The target is heme oxygenase from Bauldia litoralis.

Target sequence: MDELRSILRTGTAREHARLDGAIGAGPLDRPEHYRRFLAMHGSVLPTLERRLEAAGIGALLPDWHERRRRMALAADLAALGISVIGDEAVDLGPDETSPAAIAGAAYVLEGSRLGGRVLRKTLPDDDRPAPTAFLDHGIGKPLWPTFVDRLATLDLDDAAADRAVLAARGVFAAYERAFQRAARPVAAFAGA

Starting binder: DSFSYFILFLLYDYLFDAYKKQKKKEKKSSSSSSHHSSSSDSKLKNILFKELMKFIKKNSKNGHFSKYTESTLEKDVKLLVVDVFADQEQ

Structure prediction before any mutation:
């Protein structure tokens, strides 16, 4: 029933584990941690969302306008004075405009929303509350259940399911590079 | 001590499956009642909490969860359970 989602989960387990190991810290309890978190997303999410829109994600997810987060992210980045100067190009694999590639990329984007709800609680409670339009996006809406239901209706053959996994892996890889860029001092060397 | 951002994704996905599976069991065994109650939700939340703790314990041998204490896990798991219920109740 949820075969594509299970294939995506299994097929990205290595990339998932590597990204979690690289990130290390979960809490957003210091301003520098939250700024780095938002900058990581700023390097990937806005450009990826625009590419997915051009590829037809609105047809795959008719409620896409309720899911896209780049405007909320831009508001938070602006409020914190964060400049994100580069995009991490996402390798969506062959046939990047296919429903399979879109579904694989959307899996990672929609899944990343879930972790944000718990991390939201780790922000400091002080006199100048941090802007949280991005982390608060979609609260109260059944975005994950309806996404899961939509994935279950896709009838992808094995080759298309493999393309979905490649696209999802591409998104994880871009986030790993974005996090490494956001975590490093300006003088840091490439390669590690 | 909190879980990393993407580990929370994995745990939520697992918990979501456990929720749907348990709801199917409740339909089959609770044919005389169609009422949604907070007592029934409390029991389901406890079942889901236990299932996720089992999942984490089973996978801790792979090194993913070895740095987390039970109190840290309990807090994050409770937040995940609330999120799953909110998603399903909408």

Every structure and effect here is computational: a prediction, not an experiment, decides each outcome.

## Position 24

What happens when the binder takes K to P at position 24? Predicted affinity is about the same. Neither residue holds a steady contact with the target, which may be why even proline is tolerated here in the first helix. The starting design remains the reference, the best so far.

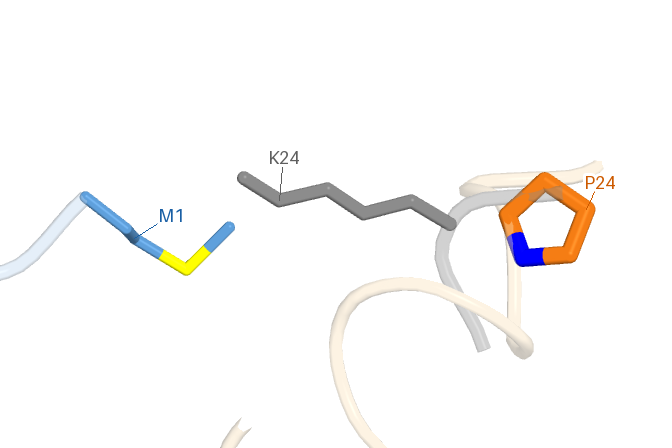
K to P at position 24 with target M1; close-ups show old side chains gray, new ones orange and target residues blue. In every panel, a dashed line is a polar contact in that particular model; only those that persist from model to model count as bonds in the text.

## Positions 9 and 12

What about F to P at position 9 with Y to V at position 12? The candidate is predicted to bind worse. In the reference, F9 lies against target H16, Y107 and G111, and Y12 against target L114 and W144. The candidate cannot be placed reliably; a proline disturbing the helix or the loss of aromatic surface could be responsible.

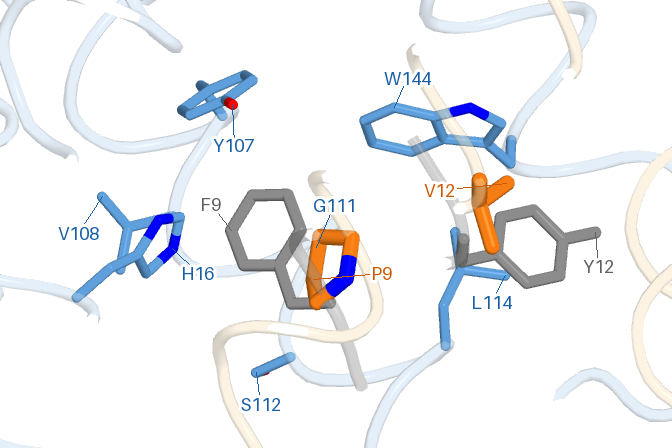
The mutations at 9 and 12, with target H16, Y107, G111, L114 and W144.

## Positions 8 and 13

How does L to M at position 8 fare alongside D to N at position 13? It scores below the reference, with no dependable binding geometry. L8 touches target G115, V118 and L119, while D13 forms salt bridges with target R5 and R9. Asparagine lacks the charge for those bridges, a plausible cause, though methionine may share the blame.

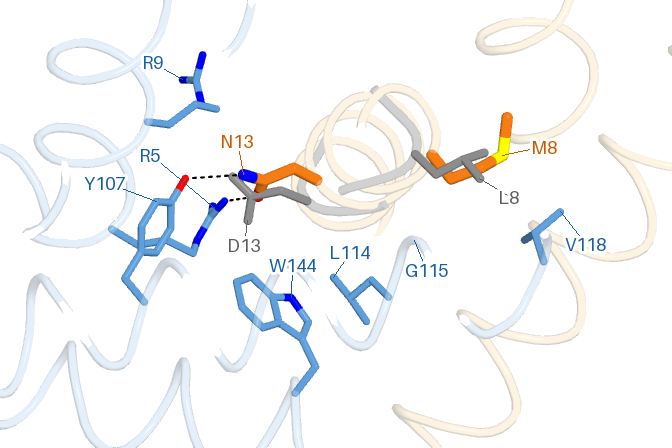
The mutations at 8 and 13, with target R5, R9, G115 and V118.

## Position 12

Does Y to F at position 12 make a difference? Predicted affinity is lower. Only a hydroxyl leaves the ring that rests on target L114 and W144, yet the binder's placement becomes uncertain. The contacts do not explain why.

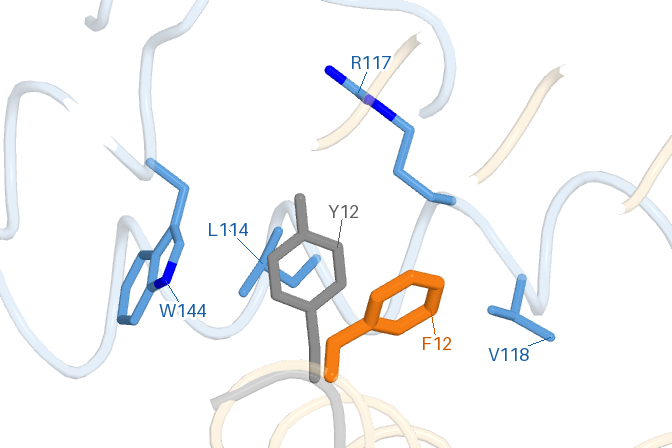
Y to F at position 12, with target L114 and W144.

## Position 76

What does D to Y at position 76, in the third helix, do? It is expected to help. Aspartate only grazes target V118, whereas tyrosine covers V118, L119 and T122, and a ring probably suits this largely nonpolar patch better than a charge. Binder D83 also gains a salt bridge to target K121. This candidate becomes the reference.

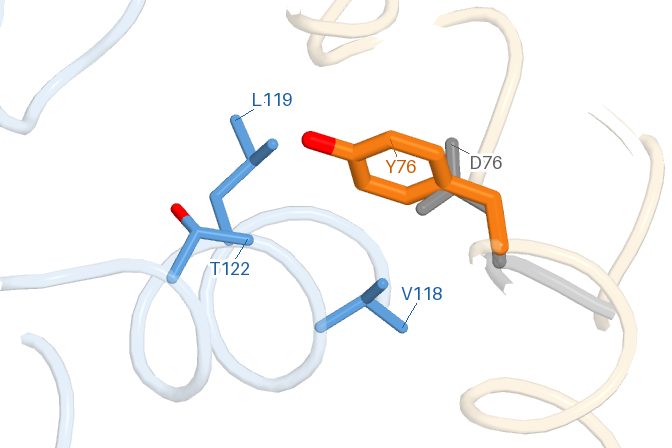
D to Y at position 76, with target V118, L119 and T122.

## Positions 17 and 79

Suppose we combine D to W at position 17 with L to E at position 79? Predicted affinity is far lower, and no trustworthy pose emerges. The pair removes D17's salt bridge to target R5 and puts a charge where L79 meets target V118 and K121. Either could be costly.

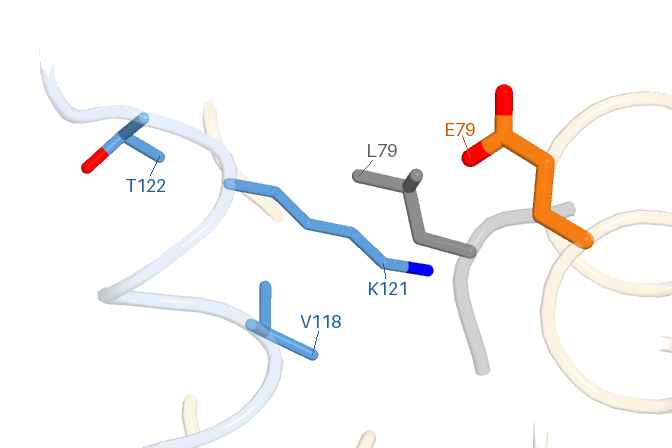
L to E at position 79, with target V118, K121 and T122.

## Positions 5 and 14

And Y to E at position 5 with Y to Q at position 14? This candidate is predicted to bind better. E5 keeps tyrosine's hydrogen bond to target H41 and its contacts with F37, S112 and G115, but gives up G116, L119 and a hydrogen bond to the S112 backbone. Q14 brushes target R9, where Y14 had no lasting partner. The contacts do not explain the gain, and neither mutation is tested alone. Both enter the reference.

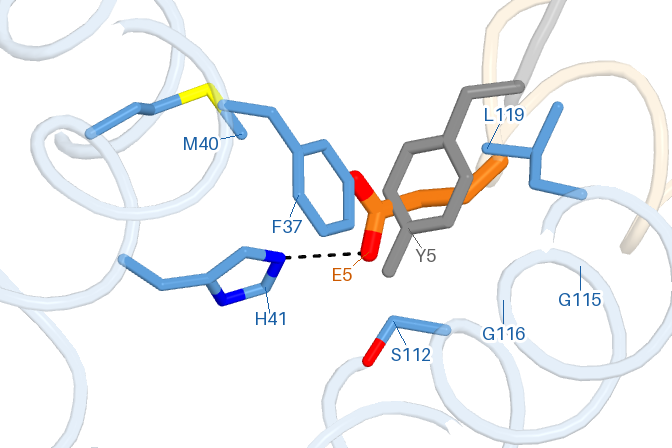
Y to E at position 5, with target F37, H41, S112 and G115.

## Position 87

How does the binder respond to D to Q at position 87? The mutation is expected to hurt. A salt bridge to target R117 becomes a hydrogen bond, and contact with target P145 disappears. The arginine seems to prefer a charged partner.

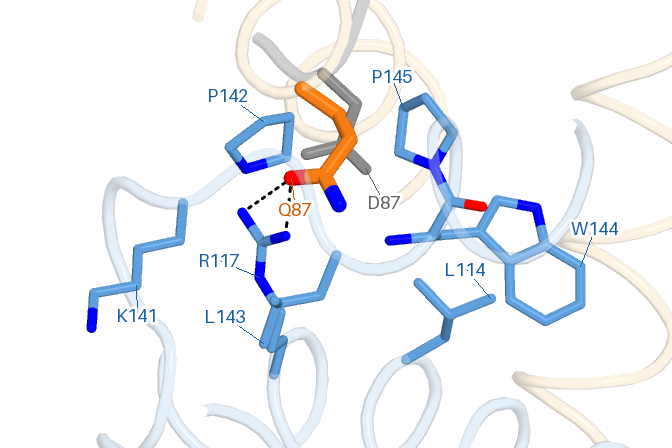
D to Q at position 87, with target R117 and P145.

## Position 12 in a new background

What does Y to F at position 12 do in the current reference? The candidate scores below it. F12 still meets target L114 and W144, while binder F9 trades target L114 for H16. The hydroxyl appears to matter, although no hydrogen bond accounts for it.

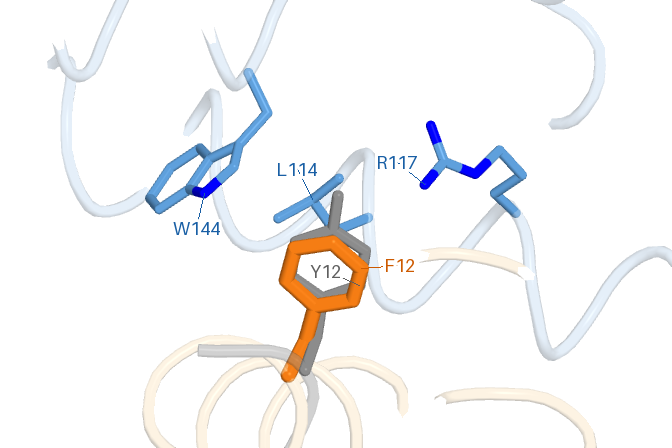
Y to F at position 12, with target L114, R117 and W144.

## Position 1

Does D to H at position 1 matter? Predicted affinity hardly moves, so the reference stays. Aspartate skims target A25 and histidine skims G24 and A25, suggesting that this end residue contributes little either way.

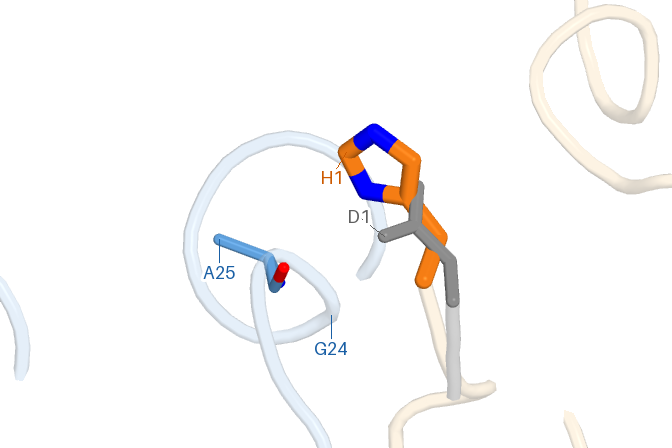
D to H at position 1, with target G24 and A25.

## Positions 4 and 68

What follows from S to K at position 4 with Y to W at position 68? The binder is predicted to bind worse. S4 sits against target I23, but lysine only grazes G26 and L119. W68 loses tyrosine's faint touch on target D20. Larger side chains may fit these loops poorly, though the two effects cannot be separated.

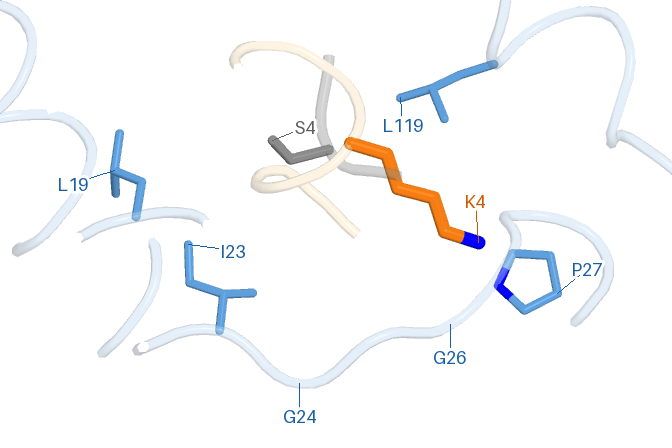
S to K at position 4, with target I23, G26 and L119.

## Positions 13 and 83

Where do D to S at position 13 and D to Y at position 83 lead? To a far lower predicted affinity. S13 hardly reaches target R5 and R9, and Y83 lies on target R117 and V118 without aspartate's salt bridges to R117 and K121. Losing charge pairing at both basic patches is the likely cause.

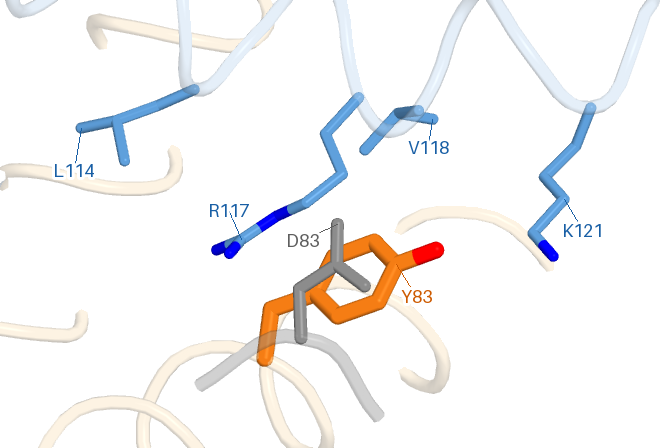
D to Y at position 83, with target R117, V118 and K121.

## Positions 16 and 67

How about F to R at position 16 with K to L at position 67? The candidate scores far below the reference. F16 nestles against target W144, P145 and V148, and arginine keeps only P145. L67 swaps a slight touch on target D20 for contact with G24. Replacing a ring with a charge on a hydrophobic patch is the likelier culprit, but it is not isolated.

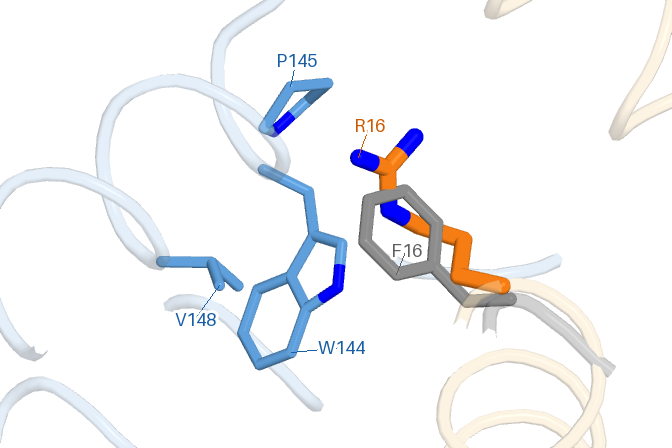
F to R at position 16, with target W144, P145 and V148.

## Positions 2 and 4

What comes of S to A at position 2 and S to A at position 4? Together they are expected to hurt. The serines rest on target P27 and I23 respectively, while the alanines make only glancing contacts, including with target A25. Serine may help seat this opening loop.

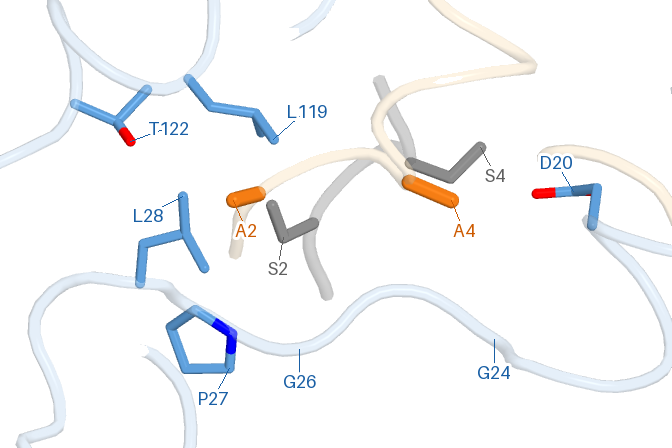
The mutations at 2 and 4, with target G24, G26 and P27.

## Positions 12 and 67

What if Y to F at position 12 comes with K to Q at position 67? Predicted affinity is lower. F12 retains target L114 and W144, binder F9 again loses L114, and Q67 gives up lysine's light contact with target D20. Since F12 already costs something alone, it may be enough to explain this.

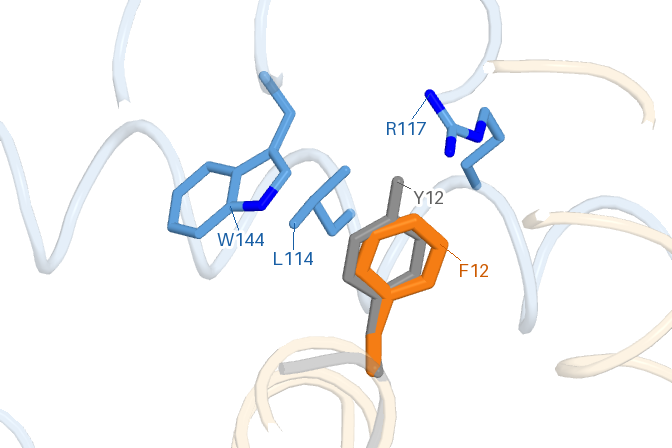
Y to F at position 12, with target L114, R117 and W144.

## Positions 9 and 68

What is the effect of F to A at position 9 with Y to L at position 68? The candidate scores about level with the reference, which is kept. F9 touches target Y107, G111, L114 and W144, alanine keeps only G111, and L68 has no steady partner. New backbone hydrogen bonds, from binder S2 to target G24 and binder S4 to target D20, may compensate. A long contact list does not make a residue essential.

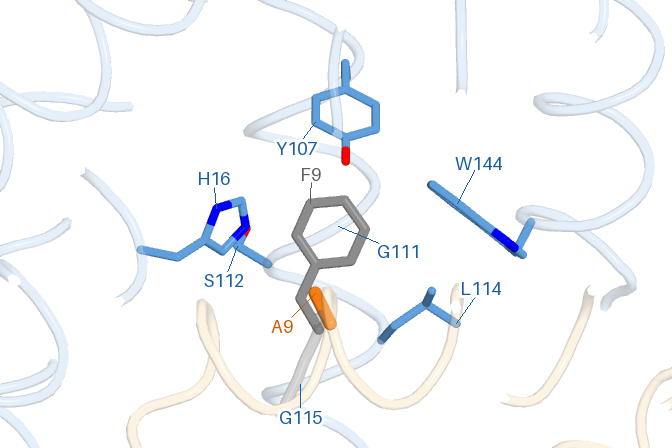
F to A at position 9, with target Y107, G111, L114 and W144.

## Position 76 revisited

How does Y to W at position 76 compare? It is predicted to bind worse. Tyrosine lies on target V118 and T122, while tryptophan merely brushes A25 and V118. Binder L79 also loses target V118, and binder D83 its salt bridge to target R117. The larger ring perhaps fits badly and shifts the helix.

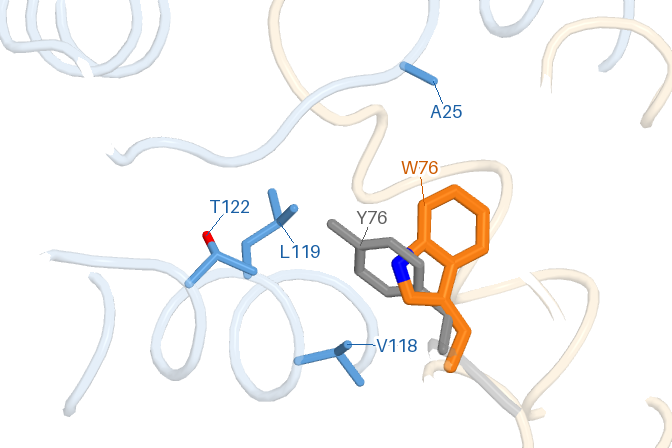
Y to W at position 76, with target A25, V118 and T122.

## Positions 10 and 64

What do L to Y at position 10 and H to W at position 64 bring? Predicted affinity is higher. L10 only skims target R9 and H16, whereas Y10 settles against R9, A13 and H16. W64 adds target A13 to histidine's contact with A17. Small alanines plausibly leave room for broad rings, though the credit cannot be divided. Both mutations are carried forward.

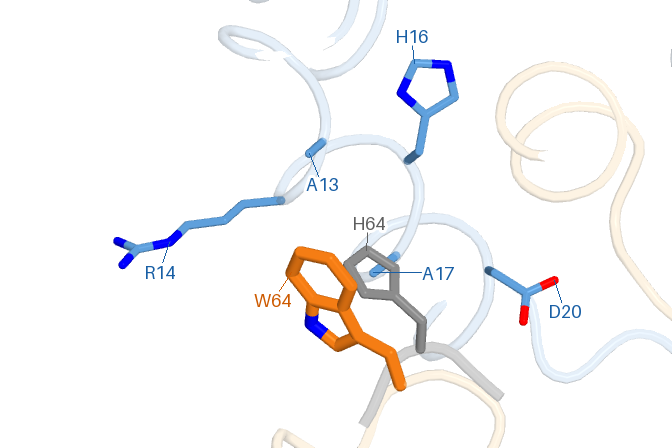
H to W at position 64, with target A13, H16 and A17.

## What the target wants

That last candidate is the best overall and is predicted to bind far better than the start. Its mutations place E5, Y10, Q14, W64 and Y76.

Final binder: DSFSEFILFYLYDQLFDAYKKQKKKEKKSSSSSSHHSSSSDSKLKNILFKELMKFIKKNSKNGWFSKYTESTLEKYVKLLVVDVFADQEQ

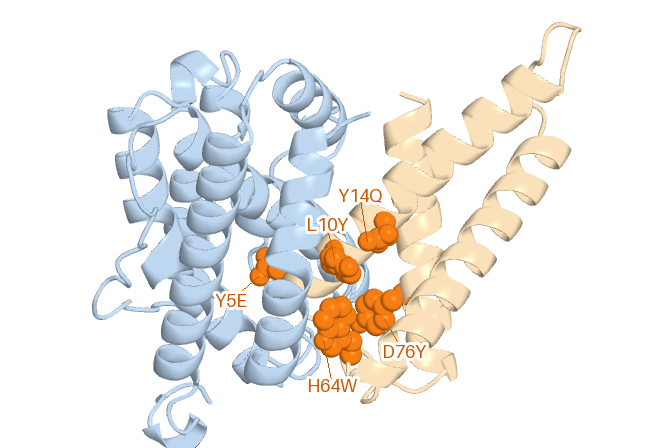
The final complex, with the target pale blue, the binder pale orange and side chains that differ from the start as orange spheres.

The predictions favor acids facing the target's basic patches: binder D13 and D17 toward R5 and R9, and binder D83 and D87 toward R117, with D83 also reaching K121. Only D87 is tested alone. Binder E5 keeps a hydrogen bond to target H41.

They also favor rings on nonpolar surfaces: binder Y12 and F16 around target W144, binder Y76 on target V118 and T122, and binder Y10 and W64, as a pair, over target A13. Binder L8 and L79 flank target V118, and binder F6, never varied, lies among target L19, I23, F172 and Y175.

The predictions argue against neutralizing those acids, phenylalanine at 12 and tryptophan at 76. From paired mutations, they also caution against charges at 16 or 79, proline at 9 and replacing the serines at 2 and 4.